The target is a ChsH2 C-terminal OB-fold domain-containing protein.

Target sequence: MSKNRIPAADGMFTMDFENPQLIGGRSKSTGSYYFPKDLSGSDPAGGTCEDREEVFLSTVGTIWSYTTASYPPALPYQIVEPFEPFVISAVELEKENIVVCGQMMPGIDVGDINVGTKVKLALDVLYEDEENEHIVWKWDLL

Starting nanobody, numbered sequentially along the chain: QVQLQESGGGLVQAGGSLRLSCAASGSSIRGKLMGWYRQAPGKQREFVAISLDERTKYAGSVKGRFTISRDNAKNTVYLQMNSLEPEDTAVYYCNVWDLIFPYWGQGTQVTVSA

The predicted pose of the binder on its target:
């Protein structure tokens, strides 16, 4: 029996595996972009939820830096299996002028990427339990 | 959950220096993407400095004057700001990514008088 797919974190991305999107915010008064959308206290000119509109962020970016994670992430990310190191890339979104971190898709290791590598947004399983697959965004080679 | 608390802001005369601190709790900052951003009233938020491992990036307007660093033993991120100018007046925000999950502080005001 297939497990249900649920997001590992609410309100940060859409669950369309063919056309995934990151859910950000944009200040109506300043034009600043935020990820996640609901960062409190981060815009002194706008300051309220009425100033921010939900927007979908760019799905293509450029690796600014990357590292190998050699330890389990903190909550809310649960590790239900023996931990294996994975590649995390800090990806610049040019339009939004922000950096969004994410794991690389399975099968991509440090030898497959460089600073400046173009990547696209993808969804994949972060971990699973008895009933659910917990989905998160990742970065894939373009 | 990672929590971030900024401090060290205040009023300073042009040419002066300040050091901002961002104390993290709930997780270690070691090996994580960290950054400082700032926003003046009515302006777009701009990045100031970001760091991952040994790589750093600074906004052109602050390069050579500001230095991002971290002290893993104190679980604290710093921004040393030298040769401050009135254009540096803004609320400064700390950002840390706990691998793929981003956390932000509440901000600290820096005001540079002529």
């Amino acid at each position: 029996m297939s497990k249900n797919r649920i997001p590992a974190a609410d309100g940060m991305f859409t669950m369309d595996f063919e056309n995934p999107q990151l859910i950000g915010g944009r200040s109506k008064s300043t034009g600043s972009y935020y990820f996640p959308k609901d960062l409190s206290g981060s815009d002194p000119a706008g300051g309220t939820c009425e100033d921010r509109e939900e927007v979908f962020l760019s799905t293509v970016g450029t690796i600014w830096s990357y590292t190998t994670a050699s330890y389990p992430p903190a909550l809310p990310y649960q590790i239900v299996e023996p931990f294996e190191p994975f590649v995390i890339s800090a990806v610049e979104l040019e339009k939004e002028n922000i950096v969004v971190c994410g794991q690389m898709m399975p099968g991509i290791d440090v030898g497959d990427i460089n600073v400046g590598t173009k990547v696209k947004l993808a969804l994949d399983v972060l971990y699973e339990d008895e009933e659910n697959e917990h989905i998160v965004w990742k970065w894939d080679l373009l | 959950q990672v929590q971030l608390q900024e401090s060290g802001g205040g009023l300073v005369q042009a040419g002066g220096s300040l050091r901002l601190s961002c104390a993290a709790s709930g997780s270690s900052i070691r090996g994580k993407l960290m950054g400082w951003y700032r926003q003046a009233p009515g302006k777009q938020r701009e990045f100031v400095a970001i760091s991952l491992d040994e790589r750093t990036k600074y906004a052109g307007s602050v390069k050579g004057r500001f230095t991002i660093s971290r002290d893993n033993a104190k679980n604290t991120v710093y921004l040393q700001m030298n040769s401050l100018e009135p254009e540096d007046t803004a609320v400064y925000y700390c950002n840390v990514w706990d691998l793929i999950f981003p956390y932000w502080g509440q901000g600290t005001q820096v005001t540079v008088s002529a």

All structures and outcomes here were computed predictions, with nothing measured in a lab.

## Mutant 1

The starting nanobody was the first template, meaning the best design so far, and it received R55Y, D98G and F101L. In CDR2, R55 had hydrogen-bonded to the backbone of target W64 and rested against W64, S65 and V115. In CDR3, D98 had grazed target A74, while F101 had touched target M12 and Y77.

When these swaps were introduced, the predicted complex was far weaker. No reliable binding arrangement emerged, so the damage could not be traced to one swap.

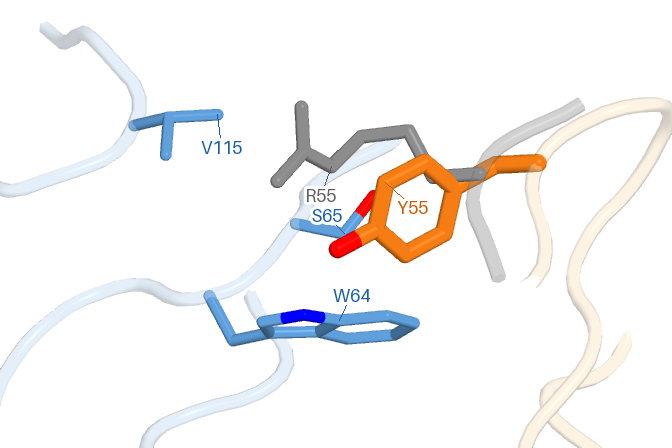
R55Y is overlaid on the template's pose, with the old side chain gray, the new one orange, and target W64, S65 and V115 blue. Throughout, dashed lines are the polar contacts of just the one model drawn; the discussion ignores those that don't recur across predictions.

## Mutant 2

L99E, I100V and F101K changed a hydrophobic stretch of CDR3. L99 had contacted target Y71, P73, F86 and I88; I100, target Y77, G102 and V136; and F101, target M12 and Y77.

The takeaway was that predicted binding deteriorated. E99 only skimmed the target, V100 kept just target V136, and K101 just target M12. Charged groups are costly to remove from water, so they probably suited this largely nonpolar surface poorly.

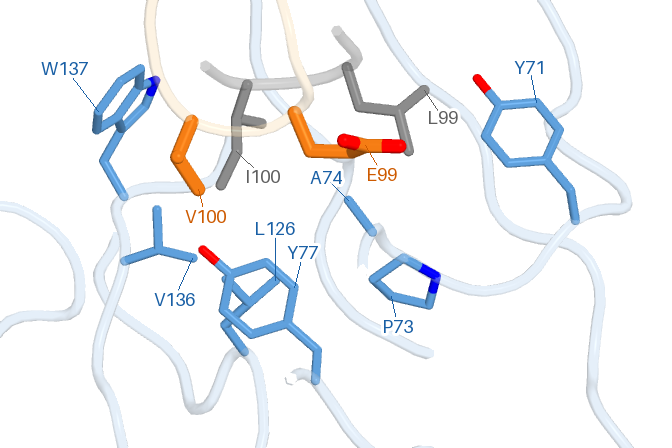
I100V and L99E are shown near target Y71, P73, Y77 and V136, with the old binder overlaid on the new pose.

## Mutant 3

L99Y replaced the CDR3 leucine lying against target Y71, P73, F86 and I88.

With the binder modified this way, its predicted affinity held steady, and the template was kept. Y99 touched target P73, F86 and L126 and hydrogen-bonded to Q103. The nanobody also shifted, making and breaking contacts elsewhere, so gains and losses may have cancelled.

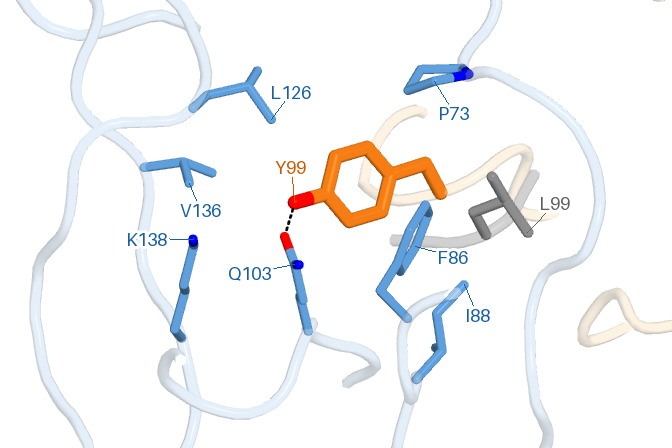
L99Y is shown with target P73, F86, I88, Q103 and L126.

## Mutant 4

L33R in CDR1 came with I50Y and S51V in CDR2. L33 had nestled against target W64, A90 and C101. Binder I50 had leaned on the same tryptophan, which S51 only brushed.

The swaps severely compromised predicted affinity, leaving no dependable pose. Charge and extra bulk around target W64 were both plausible causes.

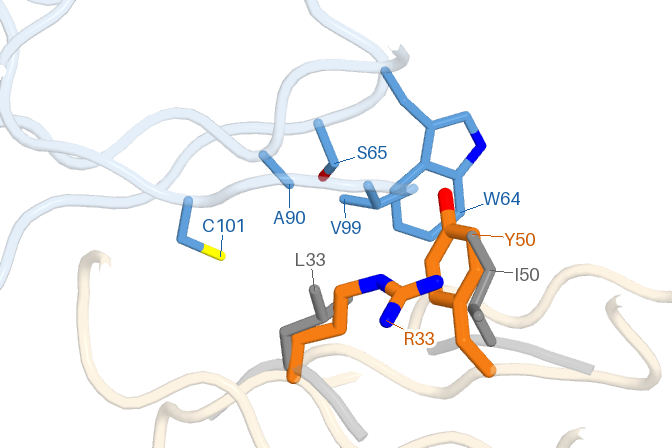
L33R and I50Y are overlaid on the template's pose beside target W64, A90, V99 and C101.

## Mutant 5

R30M, K57F and F101M altered one residue in each CDR. The backbone of R30 had hydrogen-bonded to target Y71. K57 had lain against target W64 and formed a salt bridge with E92, and F101 had touched target M12 and Y77.

What happened to predicted binding was that it went down. M30 made no lasting contact, and M101 reached only target M12. F57 touched target W64, S65 and V115, but a neutral ring cannot form a salt bridge, which may have contributed to the loss.

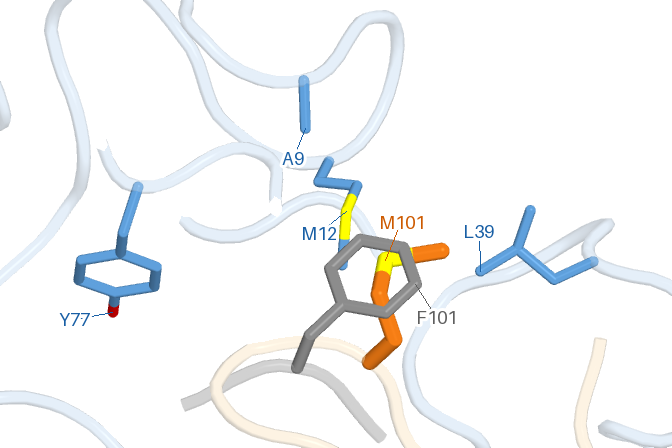
F101M is shown with target A9, M12, L39 and Y77.

## Mutant 6

L33R was tested alone, replacing the CDR1 leucine beside target W64, A90 and C101.

When it was introduced, the modelled complex was far weaker. The nanobody could not be placed reliably, suggesting that this nonpolar patch could not accommodate a long, charged side chain. This swap alone could have accounted for mutant 4.

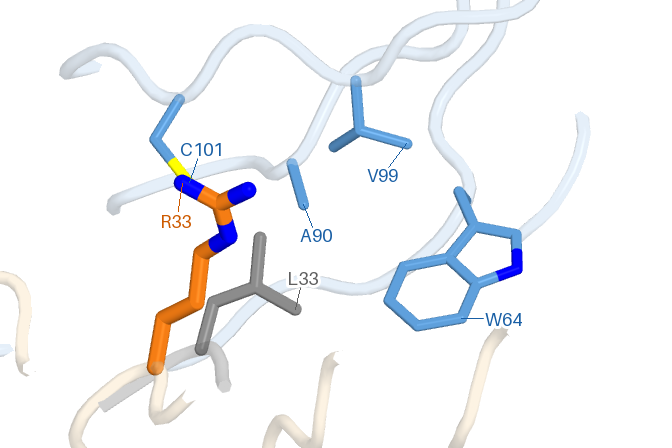
L33R is shown with target W64, A90, V99 and C101.

## Mutant 7

S27T and L33F in CDR1 joined K57R in CDR2. S27 had grazed target A74, L33 had occupied the patch around target C101, and K57 had engaged target W64 and E92.

The takeaway here was that computed binding deteriorated sharply, with no trustworthy pose. Phenylalanine is nonpolar like leucine, so crowding was a possible cause, although the other swaps could not be excluded.

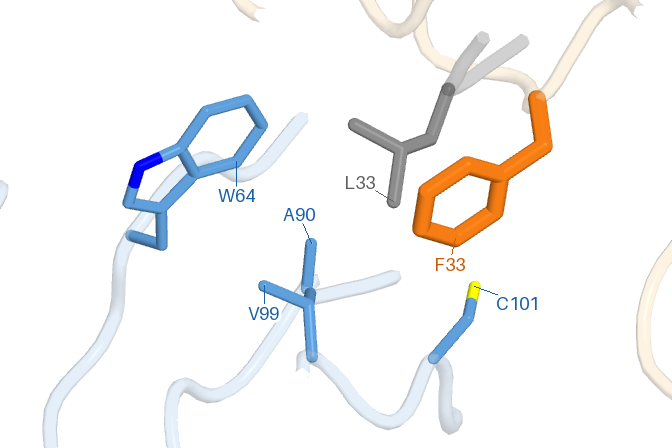
L33F is shown with target W64, A90, V99 and C101.

## Mutant 8

I100W enlarged the CDR3 residue that had sat against target Y77, G102 and V136.

Through this one modification, predicted affinity fell steeply. No convincing complex was found, probably because tryptophan's rigid double ring needed more room than the site offered.

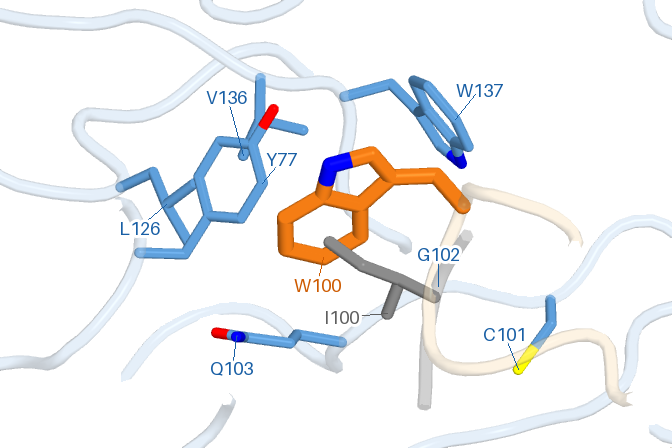
I100W is shown with target Y77, G102, V136 and W137.

## Mutant 9

L33A in CDR1 accompanied D98N and Y103M in CDR3. L33 had contacted target W64, A90 and C101, whereas D98 and Y103 had merely brushed target A74 and L75, respectively.

These swaps compromised expected affinity. A33 scarcely reached target C101, and neither N98 nor M103 held a contact. Alanine's single methyl group likely left the nonpolar patch underfilled, though its effect was not isolated.

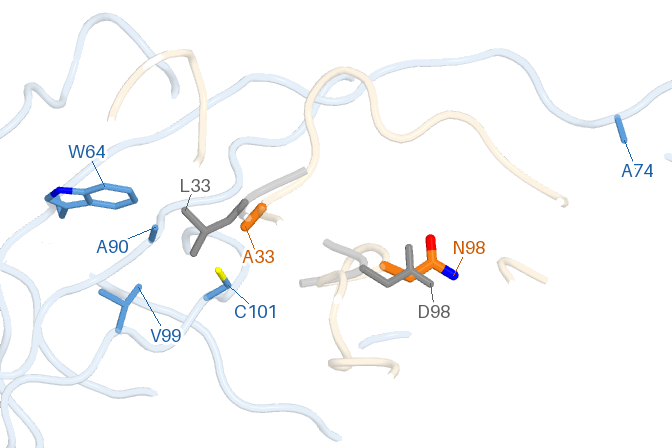
L33A and D98N are shown with target W64, A74, A90 and C101.

## Mutant 10

L52H in CDR2 came with I100L and Y103W in CDR3. L52 had lain along the target strand at W64, S65 and Y66. I100 had touched target Y77, G102 and V136, and Y103 had skimmed target L75.

Predicted binding went down. H52 kept the strand contacts, added target T67 and hydrogen-bonded to S65. L100 met target V136 and W137, while W103 had no consistent partner. These contacts did not readily explain the decline.

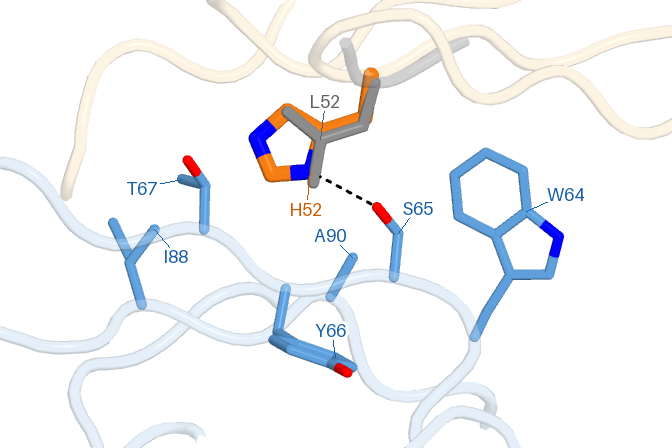
L52H is shown with target W64, S65, Y66 and T67.

## Mutant 11

D98E lengthened the acidic CDR3 side chain that had grazed target A74, keeping its charge.

When it was introduced, the predicted complex was tighter, and this mutant became the template. E98 itself held no persistent contact. Binder Q44 gained a hydrogen bond to the backbone of target G31, while binder L99 lost target I88. The benefit may have been indirect, but the contacts left its cause unclear.

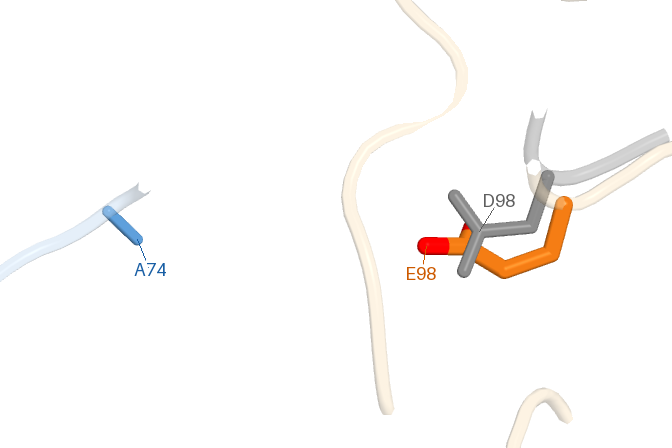
D98E is shown with target A74.

## Mutant 12

G31S in CDR1 joined L52I and T56L in CDR2. In the new template, L52 had spanned target W64 through T67, while binder G31 and T56 had brushed target T67 and W64, respectively.

The takeaway was that modelled binding deteriorated greatly. S31 still only grazed the target, L56 made no stable contact, and I52 retained just target S65 and T67. Binder L33 also lost target W64, so looser packing around that ring may have mattered.

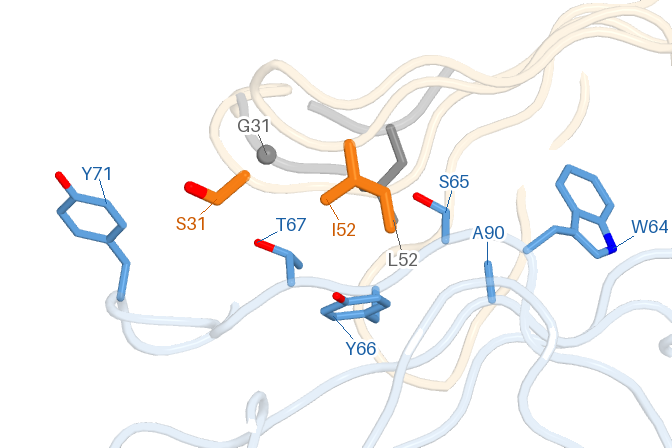
L52I and G31S are shown with target W64, S65, Y66 and T67.

## Mutant 13

L52Q, D53N and R55N placed amides across CDR2. L52 had covered target W64 through T67, and D53 had hydrogen-bonded to T67. R55 had bonded to the backbone of target W64 and touched W64, S65 and V115.

With the binder so modified, its computed affinity fell. Q52 hydrogen-bonded to target S65, N53 hardly reached the strand, and N55 simply rested on target W64. The new bond apparently did not repay the lost bonds and packing.

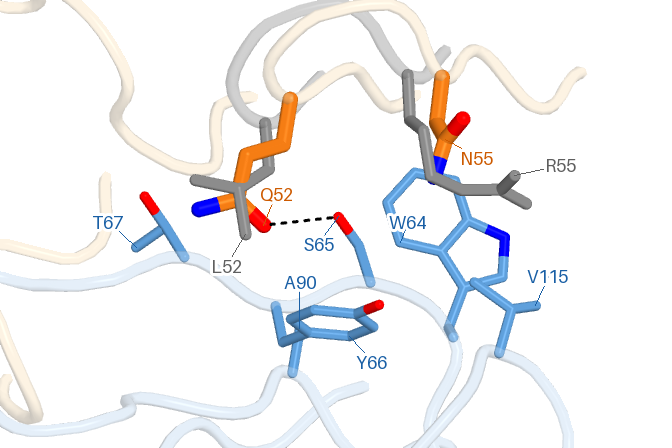
L52Q and R55N are shown with target W64, S65, T67 and V115.

## Mutant 14

I50H and L52D in CDR2 came with P102R in CDR3. I50 had leaned on target W64, L52 on target W64 through T67, and P102 on target P36.

The combination heavily compromised predicted affinity, and no credible pose remained. Putting polar or charged groups at three nonpolar contact points was a likely cause.

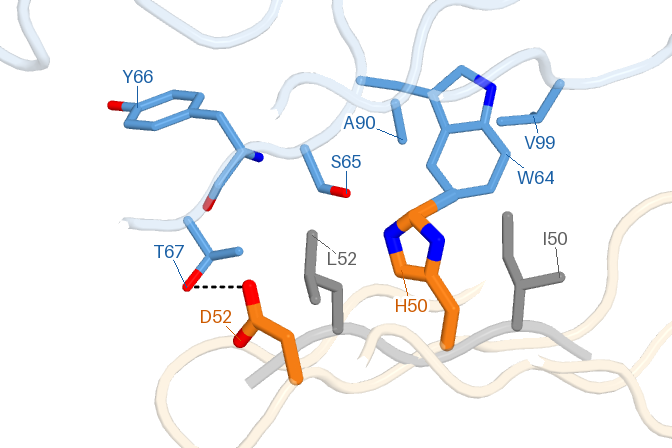
L52D and I50H are shown with target W64, S65, Y66, T67 and V99.

## Mutant 15

L52T alone shortened the CDR2 side chain lying along target W64 through T67.

What happened to modelled binding was that it went down. T52 only brushed target W64 and S65, and binder D53 lost its hydrogen bond to target T67. In this template, threonine probably lacked the reach to cover the strand.

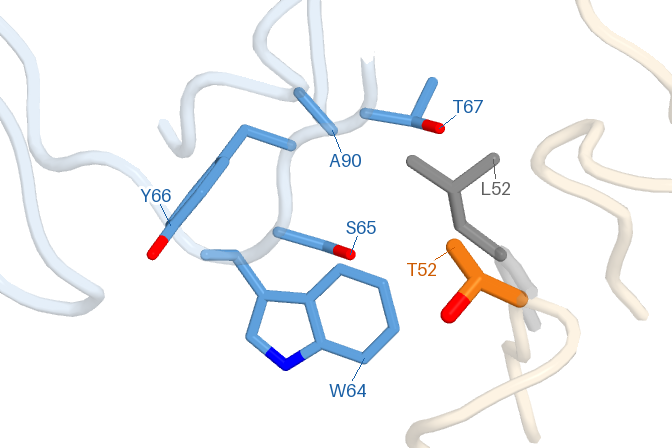
L52T is shown with target W64, S65, Y66 and T67.

## Mutant 16

S51L and K57I in CDR2 accompanied F101V in CDR3. S51 had grazed target W64, K57 had engaged target W64 and E92, and F101 had touched target A9 and M12.

When these swaps were introduced, the predicted complex was far weaker. L51 held no regular contact, I57 kept target W64 without the salt bridge, and V101 met target Y77 instead. As in mutant 5, the lysine's charge and the phenylalanine's ring disappeared together, so either could have mattered.

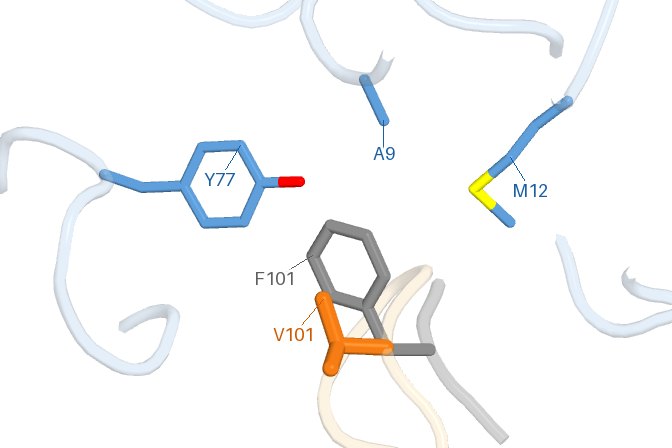
F101V is shown with target A9, M12 and Y77.

## Mutant 17

G31N, L52T and I100T changed each CDR of the D98E template. Binder G31 had skimmed target T67, L52 had covered target W64 through T67, and I100 had contacted target V136 and W137.

The takeaway was that predicted binding improved, and all three swaps entered the template. N31 still grazed target T67, T52 hydrogen-bonded to target S65, and T100 rested on target W137. The binder's framework residue Q44 traded target G31 for Y34 and D51. Since L52T alone had been unfavorable, its companions presumably offset or altered its effect.

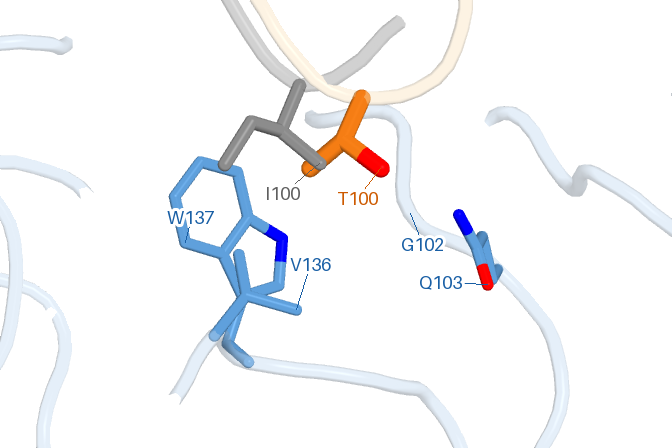
I100T is shown with target G102, Q103, V136 and W137.

## Mutant 18

T52L restored the CDR2 leucine, alongside D53N and, in CDR3, L99Y. T52 had hydrogen-bonded to target S65, D53 had lacked a stable partner, and L99 had touched target F86 and I88.

Through these swaps, predicted affinity rose, and all were kept. L52 lay against target S65 and Y66, N53 hydrogen-bonded to the backbone of target Y66, and Y99 met target A69, P73, F86 and I88. Binder N31 also gained a backbone hydrogen bond to target T67. Closer pairing with the strand and broader aromatic packing may both have helped, although L99Y alone had been neutral earlier.

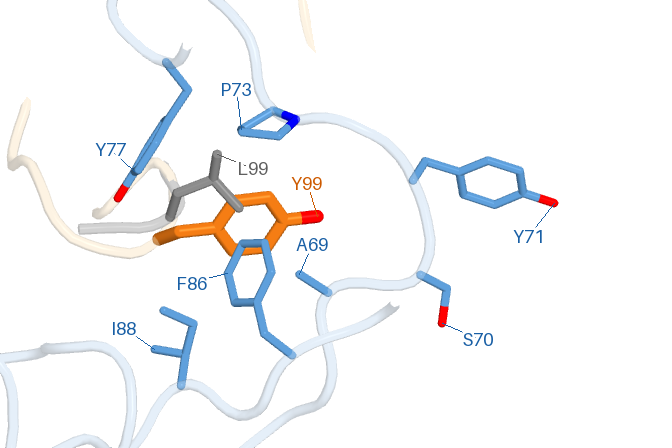
L99Y is shown with target A69, P73, F86 and I88.

## What the predictions favor

Mutant 18 was the best design overall, predicted to bind far better than the start. It carried G31N, D53N, D98E, L99Y and I100T.

Final sequence: QVQLQESGGGLVQAGGSLRLSCAASGSSIRNKLMGWYRQAPGKQREFVAISLNERTKYAGSVKGRFTISRDNAKNTVYLQMNSLEPEDTAVYYCNVWEYTFPYWGQGTQVTVSA

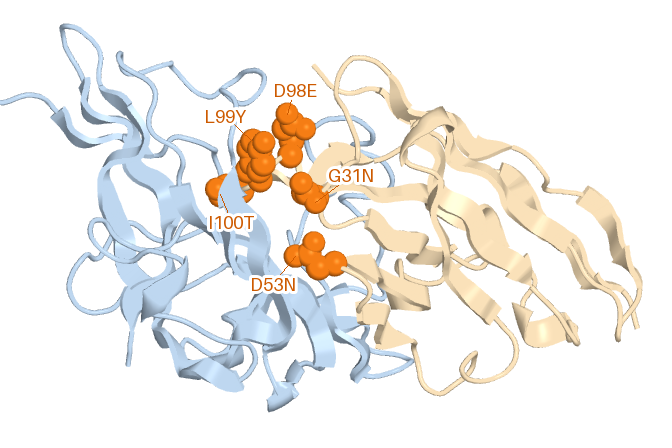
The final complex is shown with the target pale blue, the binder pale orange, and side chains that differ from the start as orange spheres.

The predictions favored moderately sized nonpolar side chains at binder positions 33, 50 and 52, against target C101 and the W64–Y66 strand. Around them, binder N31, N53 and R55 supplied hydrogen bonds, and K57 paired with target E92.

In CDR3, the favored design set aromatic W97, Y99 and F101 against largely hydrophobic surfaces, with compact T100 hydrogen-bonding to target Y77. E98, which finally bonded to the backbone of target A74, came from the only swap that helped when tested alone. Binder W97 and framework Q44, R45 and W104 also carried the modelled interface but were never varied.

The predictions argued most directly against arginine at binder position 33, tryptophan at 100, and threonine at 52 without accompanying changes. Combined swaps also cautioned, less firmly, against resizing L33, adding charge at nonpolar contacts, or giving up K57 and F101.